User: The target is a DUF1428 domain-containing protein.

Target sequence: MAFISGFLTPVSESRKEEYIDSARIAWPLFKDFGALTMRECWGVDVPDGKVTSFPMAVKLEPGEVVVFSWIEWPDKATCDACMATMETDPRWQDMAMPFDGKRMMFGGFEEVFAG

Starting minibinder: GRKSLGAAGAYAVLNSVEWALRNTSGESRYRFITKVLDFLDEERDSSMIEAVLDRLDNHPELKRRVEEYLRRRQ

The predicted pose of the binder on its target:
Amino acid sequence: MAFISGFLTPVSESRKEEYIDSARIAWPLFKDFGALTMRECWGVDVPDGKVTSFPMAVKLEPGEVVVFSWIEWPDKATCDACMATMETDPRWQDMAMPFDGKRMMFGGFEEVFAG
Amino acid sequence: GRKSLGAAGAYAVLNSVEWALRNTSGESRYRFITKVLDFLDEERDSSMIEAVLDRLDNHPELKRRVEEYLRRRQ
Repeated sequence: MAFISGFLTPVSESRKEEYIDSARIAWPLFKDFGALTMRECWGVDVPDGKVTSFPMAVKLEPGEVVVFSWIEWPDKATCDACMATMETDPRWQDMAMPFDGKRMMFGGFEEVFAG
Repeated sequence: GRKSLGAAGAYAVLNSVEWALRNTSGESRYRFITKVLDFLDEERDSSMIEAVLDRLDNHPELKRRVEEYLRRRQ
């Protein structure tokens, strides 16, 4: 059963290709640290909600979409080992960085069922 | 030139800071966090820098040292 790093990101509609390019650059690094998969999913049919919603969670602004993303790891220890390398592995210095980190949200999840 | 960033980079920066807060202390924690901040430019990545600093709210002395580091760096 995997460990999942999940995250939601508000991204301008005009920057879709830029976002895809950055994911393409990032994936080989996560893979080298032991990640099994990475999925980046562009919002196309995301309800506005009333009490809560994906748009509310990231304080979505006009002209933006919610990107729904996750990284699958074999276990939490593998994810933690990857995070620990941030200080020392120079390959992080070449990774593209997001332009709005204040509205991103993330968490770690134990996979309790896979179908 | 450096490309505009995706969520995977932001996730790694922020989660690595959370990892350091759970798993390091003292000077090694300070060094880890300042090294992470060395990837970030004050003009281009101000949102990410603020996001990192916000995670230090429960560590006021560390936050103050890190803010001082950022000021000297400019």

Reply: All structures and binding changes discussed here are computational predictions, not measurements.

User: What does S4N+Y11F do in the first round?

Reply: It is predicted to strengthen binding and becomes the parent, the design that further swaps build on. In the binder's opening loop, position 4 trades target Glu18 for Pro98. In helix 1, Phe11 loses tyrosine's hydrogen bond to target Ser5 but still nestles among Ser5, Phe7, Ile71, Met83 and Phe106. This largely nonpolar pocket may prefer a ring without a hydroxyl, though either swap could be responsible.

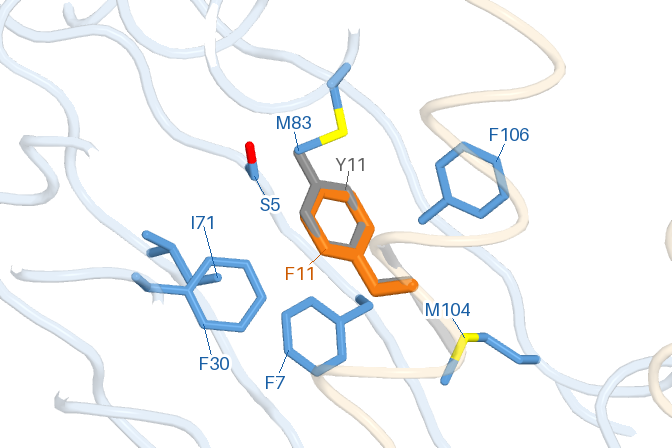
Y11F is shown with the old side chain gray, the new one orange and target residues, including Ser5, Phe7 and Phe106, blue. The close-ups each come from a single predicted structure, whose polar contacts are dashed; only those that persist from model to model count as bonds in the text.

User: What about R2K+N15Q?

Reply: Predicted binding weakens, so the parent stays. In the loop, Lys2 lacks arginine's hydrogen bond to the target's Met95 backbone and its contact with Ala96. Gln15 in helix 1 still touches target Met83 and Phe106, which suggests, without proving, that the loop swap is the costly one.

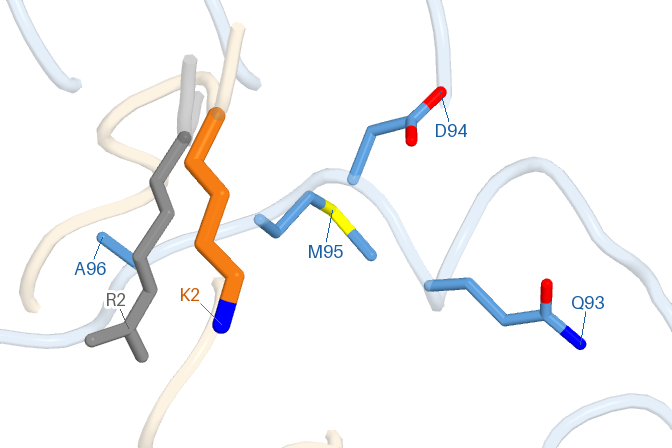
R2K is shown with target Asp94, Met95 and Ala96.

User: And N4F+V36F?

Reply: The pair is predicted to weaken binding greatly and is dropped. Binder Phe4 adds target Glu18, Ser22 and Ala96 to its neighbors. In helix 2, Phe36 reaches target Glu87, while binder Phe39 loses target Met86. Bulky rings beside acidic groups may fit poorly despite the added contact.

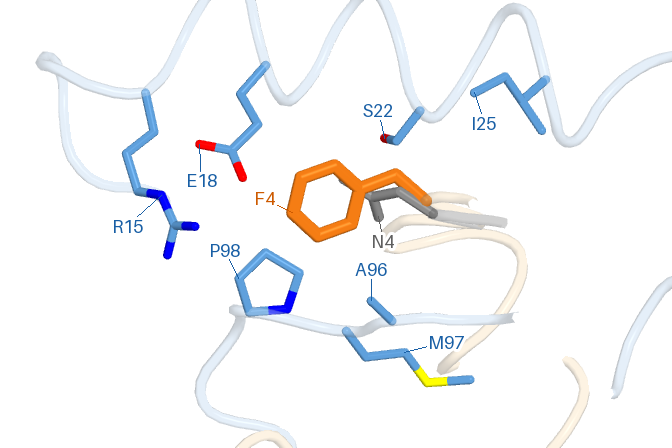
N4F appears with target Glu18, Ser22, Ala96 and Pro98.

User: How does K3G+F11V fare?

Reply: Modelled binding is far weaker. The loop's Gly3 preserves the backbone hydrogen bonds to target Asp94 and Ala96, but binder Val11 no longer reaches target Ser5, Ile71 or Met83. An underfilled pocket is a likely cause, although glycine may also loosen the loop, where Leu5 loses its backbone bond to target Ala96.

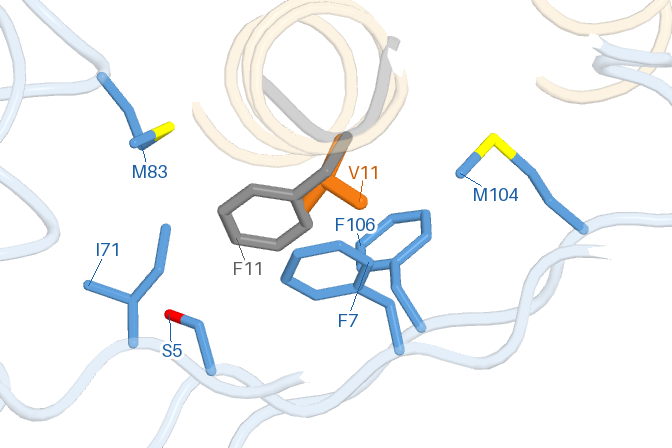
F11V is shown with target Phe7, Ile71, Met83 and Phe106.

User: What happens with K35R in helix 2?

Reply: Predicted binding is essentially unchanged, and the parent keeps lysine. Both side chains touch target Glu87, and arginine adds a salt bridge with it. Competition from water may leave that bridge worth little.

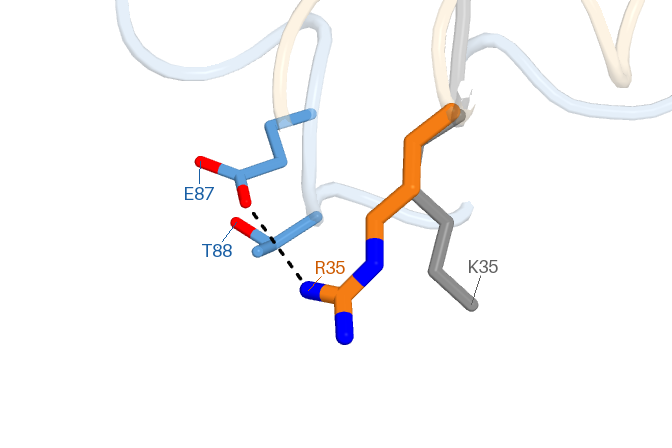
K35R appears with target Glu87 and Thr88.

User: And L5F in the opening loop?

Reply: Binding is expected to stay about level, so Leu5 remains. The ring keeps target Ile25, Ala26 and Met95 and exchanges Trp92 for Leu29, with the backbone bond to Ala96 intact. Either hydrophobic side chain seems to suit this patch.

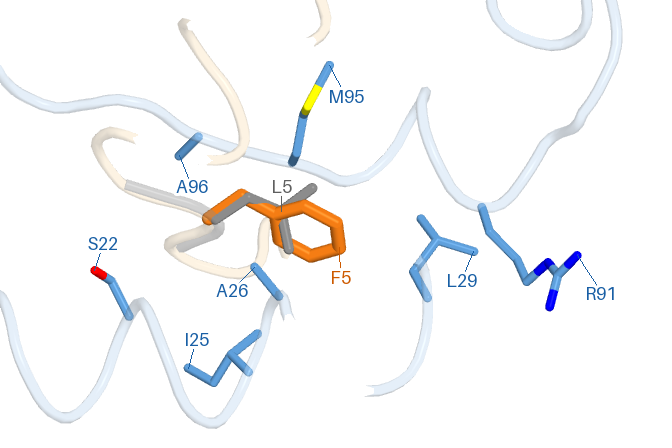
L5F is shown with target Ile25, Ala26, Leu29 and Met95.

User: What does A12L do in helix 1?

Reply: It makes no clear difference to predicted binding and is not kept. Alanine already meets target Phe30 and Trp92, and leucine adds Met83 and Met86. There appears to be room here, but little reward for filling it.

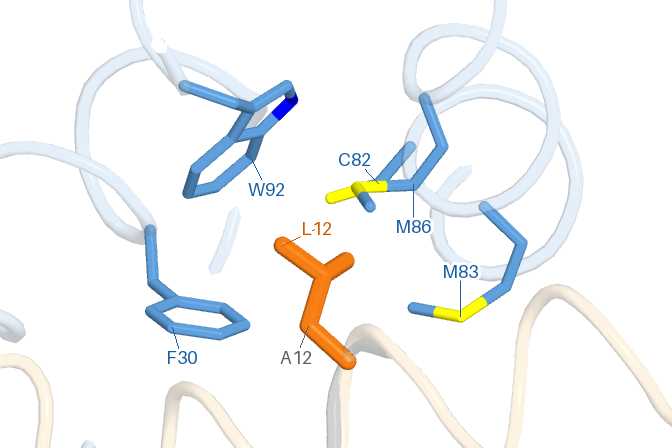
A12L appears with target Phe30, Met83, Met86 and Trp92.

User: What about F11G?

Reply: This swap is predicted to weaken binding sharply. No reliable bound arrangement emerges, so the new contacts are unknown. Glycine removes the ring that lies against target Phe7, Ile71 and Phe106, presumably emptying the pocket, and may also destabilize helix 1.

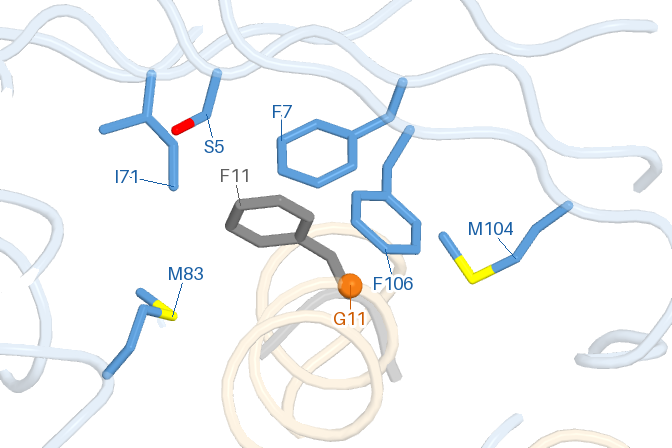
F11G is shown with target Phe7, Ile71 and Phe106.

User: How does G9K in helix 1 turn out?

Reply: Computed binding becomes much weaker. Binder Gly9 only grazes target Met97, whereas lysine presses against Trp92, Met95 and Met97 and hydrogen bonds to the Met95 backbone. Binder Leu5 meanwhile loses target Ile25 and Ala26. A long, charged side chain probably crowds this nonpolar spot and displaces the loop.

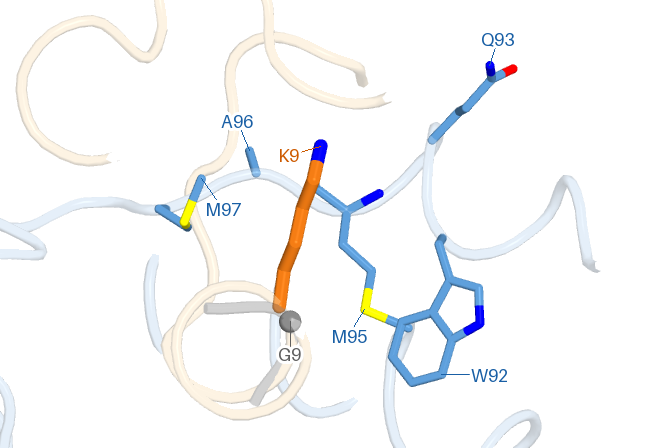
G9K appears with target Trp92, Met95 and Met97.

User: And N15D?

Reply: Predicted binding holds roughly steady, and the parent retains Asn15. Aspartate touches the same target residues, Met83 and Phe106, so this helix 1 position seems to tolerate a charged group of similar size.

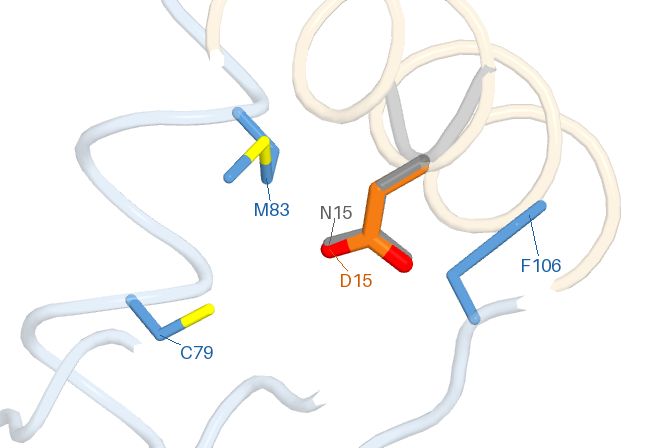
N15D is shown with target Cys79, Met83 and Phe106.

User: What comes of A7M+N15I, both in helix 1?

Reply: Together they are predicted to weaken binding severely, and the binder cannot be placed with confidence. In the parent, Ala7 is tucked against target Phe7, Thr9, Tyr19 and Phe99, where methionine may not fit. Isoleucine at binder position 15 could also contribute.

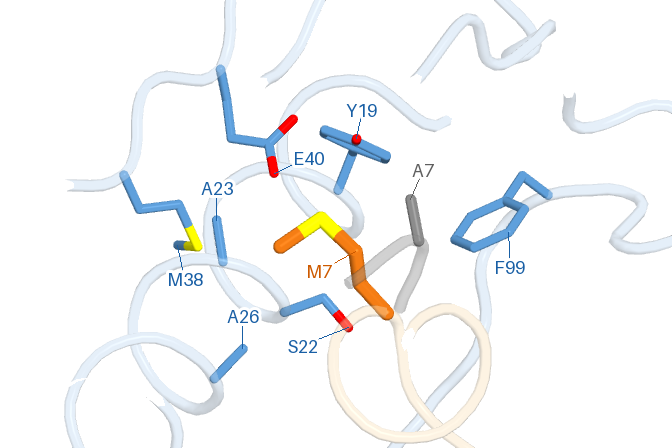
A7M appears with target Tyr19, Met38 and Phe99.

User: What about G6S+E50F?

Reply: Much weaker binding is predicted. The loop's Gly6 only brushes the target, while serine lies against target Ser22 and Met95 and gains a backbone bond to Ala96. However, binder Lys3 loses its backbone bonds to target Asp94 and Ala96. In helix 3, Phe50 still touches target Lys102 but cannot form glutamate's salt bridge. Either loss could matter.

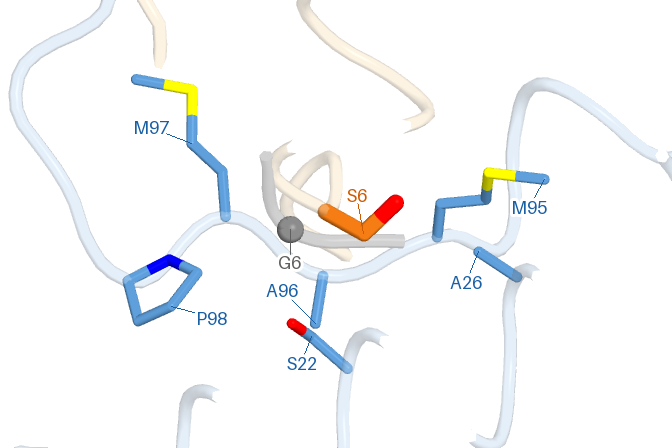
G6S is shown with target Ser22, Met95 and Ala96.

User: And A7L?

Reply: This single swap is enough to weaken modelled binding drastically. Without a trustworthy bound structure the reason is an inference, but together with the methionine round it suggests that the space by target Phe7, Thr9 and Tyr19 accepts only a small side chain.

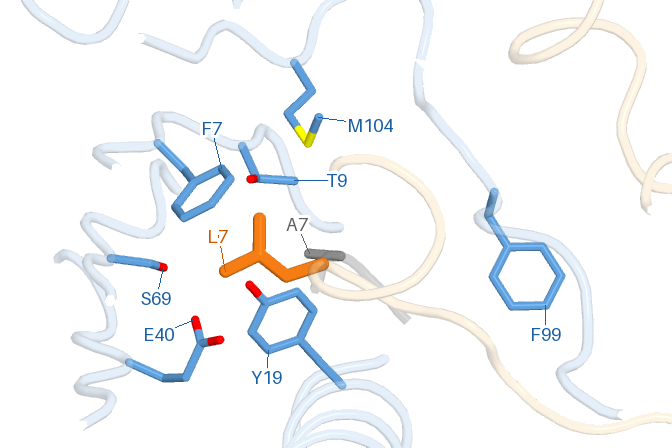
A7L appears with target Phe7, Thr9, Tyr19 and Phe99.

User: What does K35T do?

Reply: It leaves predicted binding about the same and is not adopted. Threonine still touches target Glu87, so a positive charge at binder position 35 looks dispensable.

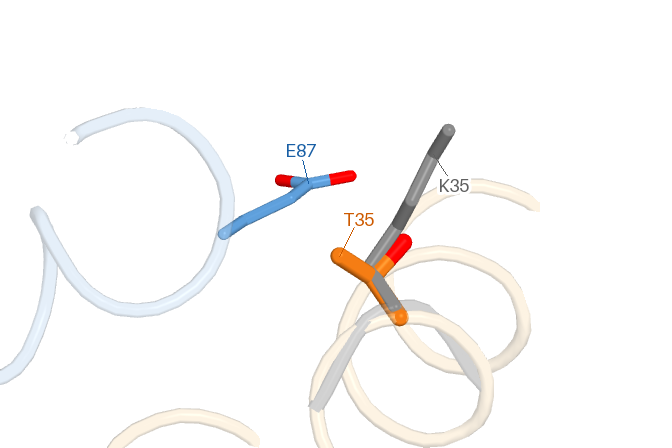
K35T is shown with target Glu87.

User: How about A12V+E50Q?

Reply: Binding is expected to weaken greatly. Binder Val12 adds target Met83 and Met86, as the tolerated leucine does, while binder Gln50 loses the salt bridge to target Lys102. That bridge is a plausible cause, but valine branches near the backbone and suits helices less well, so neither swap can be singled out.

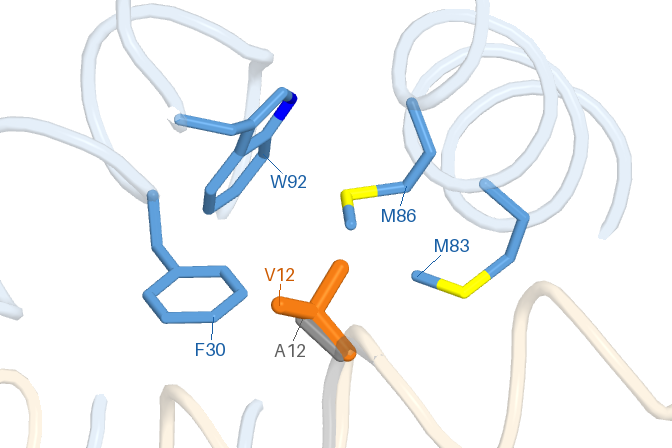
A12V appears with target Phe30, Met83, Met86 and Trp92.

User: And K35Y+D45N?

Reply: The pair weakens predicted binding, leaving the parent in place. Binder Tyr35 adds hydrogen bonds to target Gln93 and the Glu87 backbone. In helix 3, Asn45 bonds to the backbone of target Met97, which aspartate scarcely reaches. These contacts do not explain the decline.

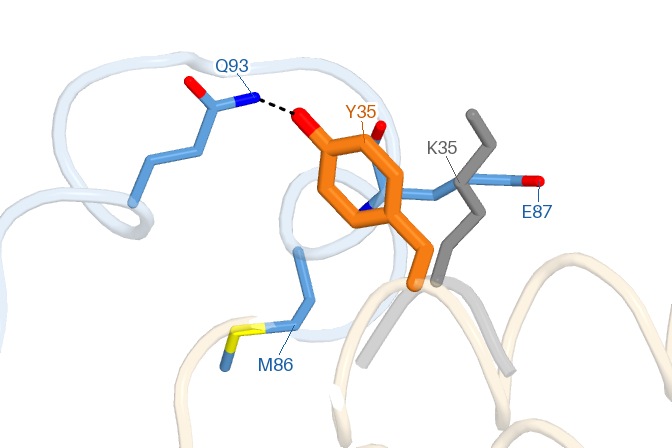
K35Y is shown with target Met86, Glu87 and Gln93.

User: What happens with K3I+F11L?

Reply: Computed binding weakens, and neither swap is kept. Binder Ile3 maintains the backbone bonds to target Asp94 and Ala96. Binder Leu11 holds target Phe7 and Phe106 but loses Ser5, Ile71 and Met83, again suggesting an incompletely filled pocket, though the loop swap may contribute.

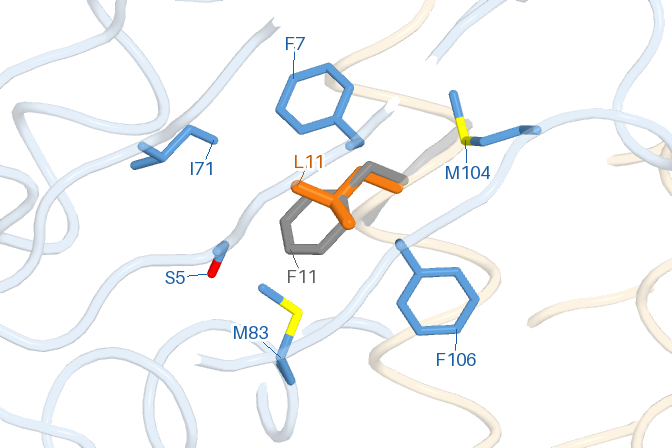
F11L appears with target Ser5, Phe7, Ile71 and Phe106.

User: What about A10M in helix 1?

Reply: It is predicted to strengthen binding and gives the new parent. Alanine touches only target Met104, while methionine also reaches Met97, Phe99 and Asp100. Its flexible, nonpolar side chain probably fills unused space along this target loop.

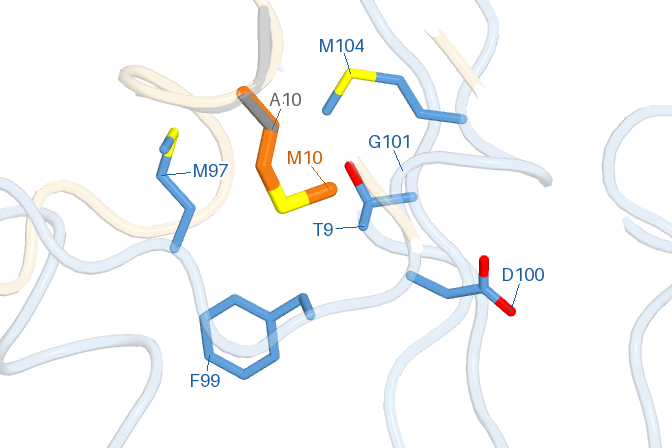
A10M is shown with target Met97, Phe99, Asp100 and Met104.

User: Which design is best overall?

Reply: The one carrying S4N+Y11F+A10M. It is predicted to bind far more strongly than the starting design, with a confidently modelled interface.

Final sequence: GRKNLGAAGMFAVLNSVEWALRNTSGESRYRFITKVLDFLDEERDSSMIEAVLDRLDNHPELKRRVEEYLRRRQ

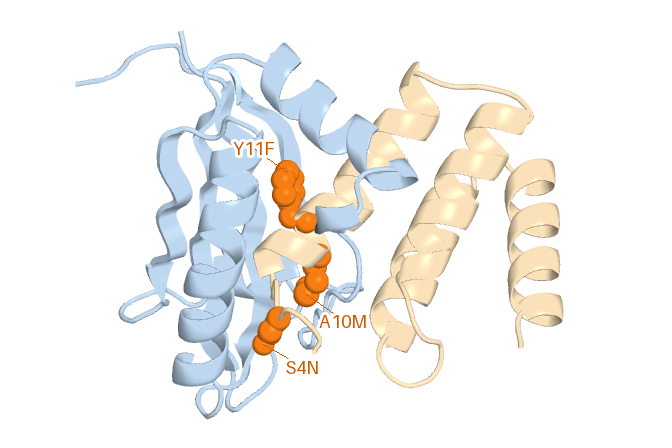
The whole final complex shows the target in pale blue and the binder in pale orange, with side chains that differ from the start as orange spheres.

User: What does this target want from a binder?

Reply: The predictions favor a closely fitted, nonpolar face on helix 1. That means phenylalanine at binder position 11 for the pocket of target Phe7, Ile71, Met83 and Phe106, methionine at 10 against the target's loop, and small residues at 7 and 9, here alanine and glycine.

Around that core, they favor a hydrophobic residue at binder position 5 and an opening loop that keeps its backbone bonds to target Asp94 and Ala96. Binder Arg2, Asn4 and Gly6 look worth keeping, as does Glu50 opposite target Lys102, though all rest on paired swaps. Binder positions 12, 15 and 35 accept some substitutions without predicted gain.

The changes to avoid are shrinking position 11, putting bulk at 7 or lysine at 9, and probably removing the charge at 50. Extra contacts alone are a poor guide to stronger predicted binding.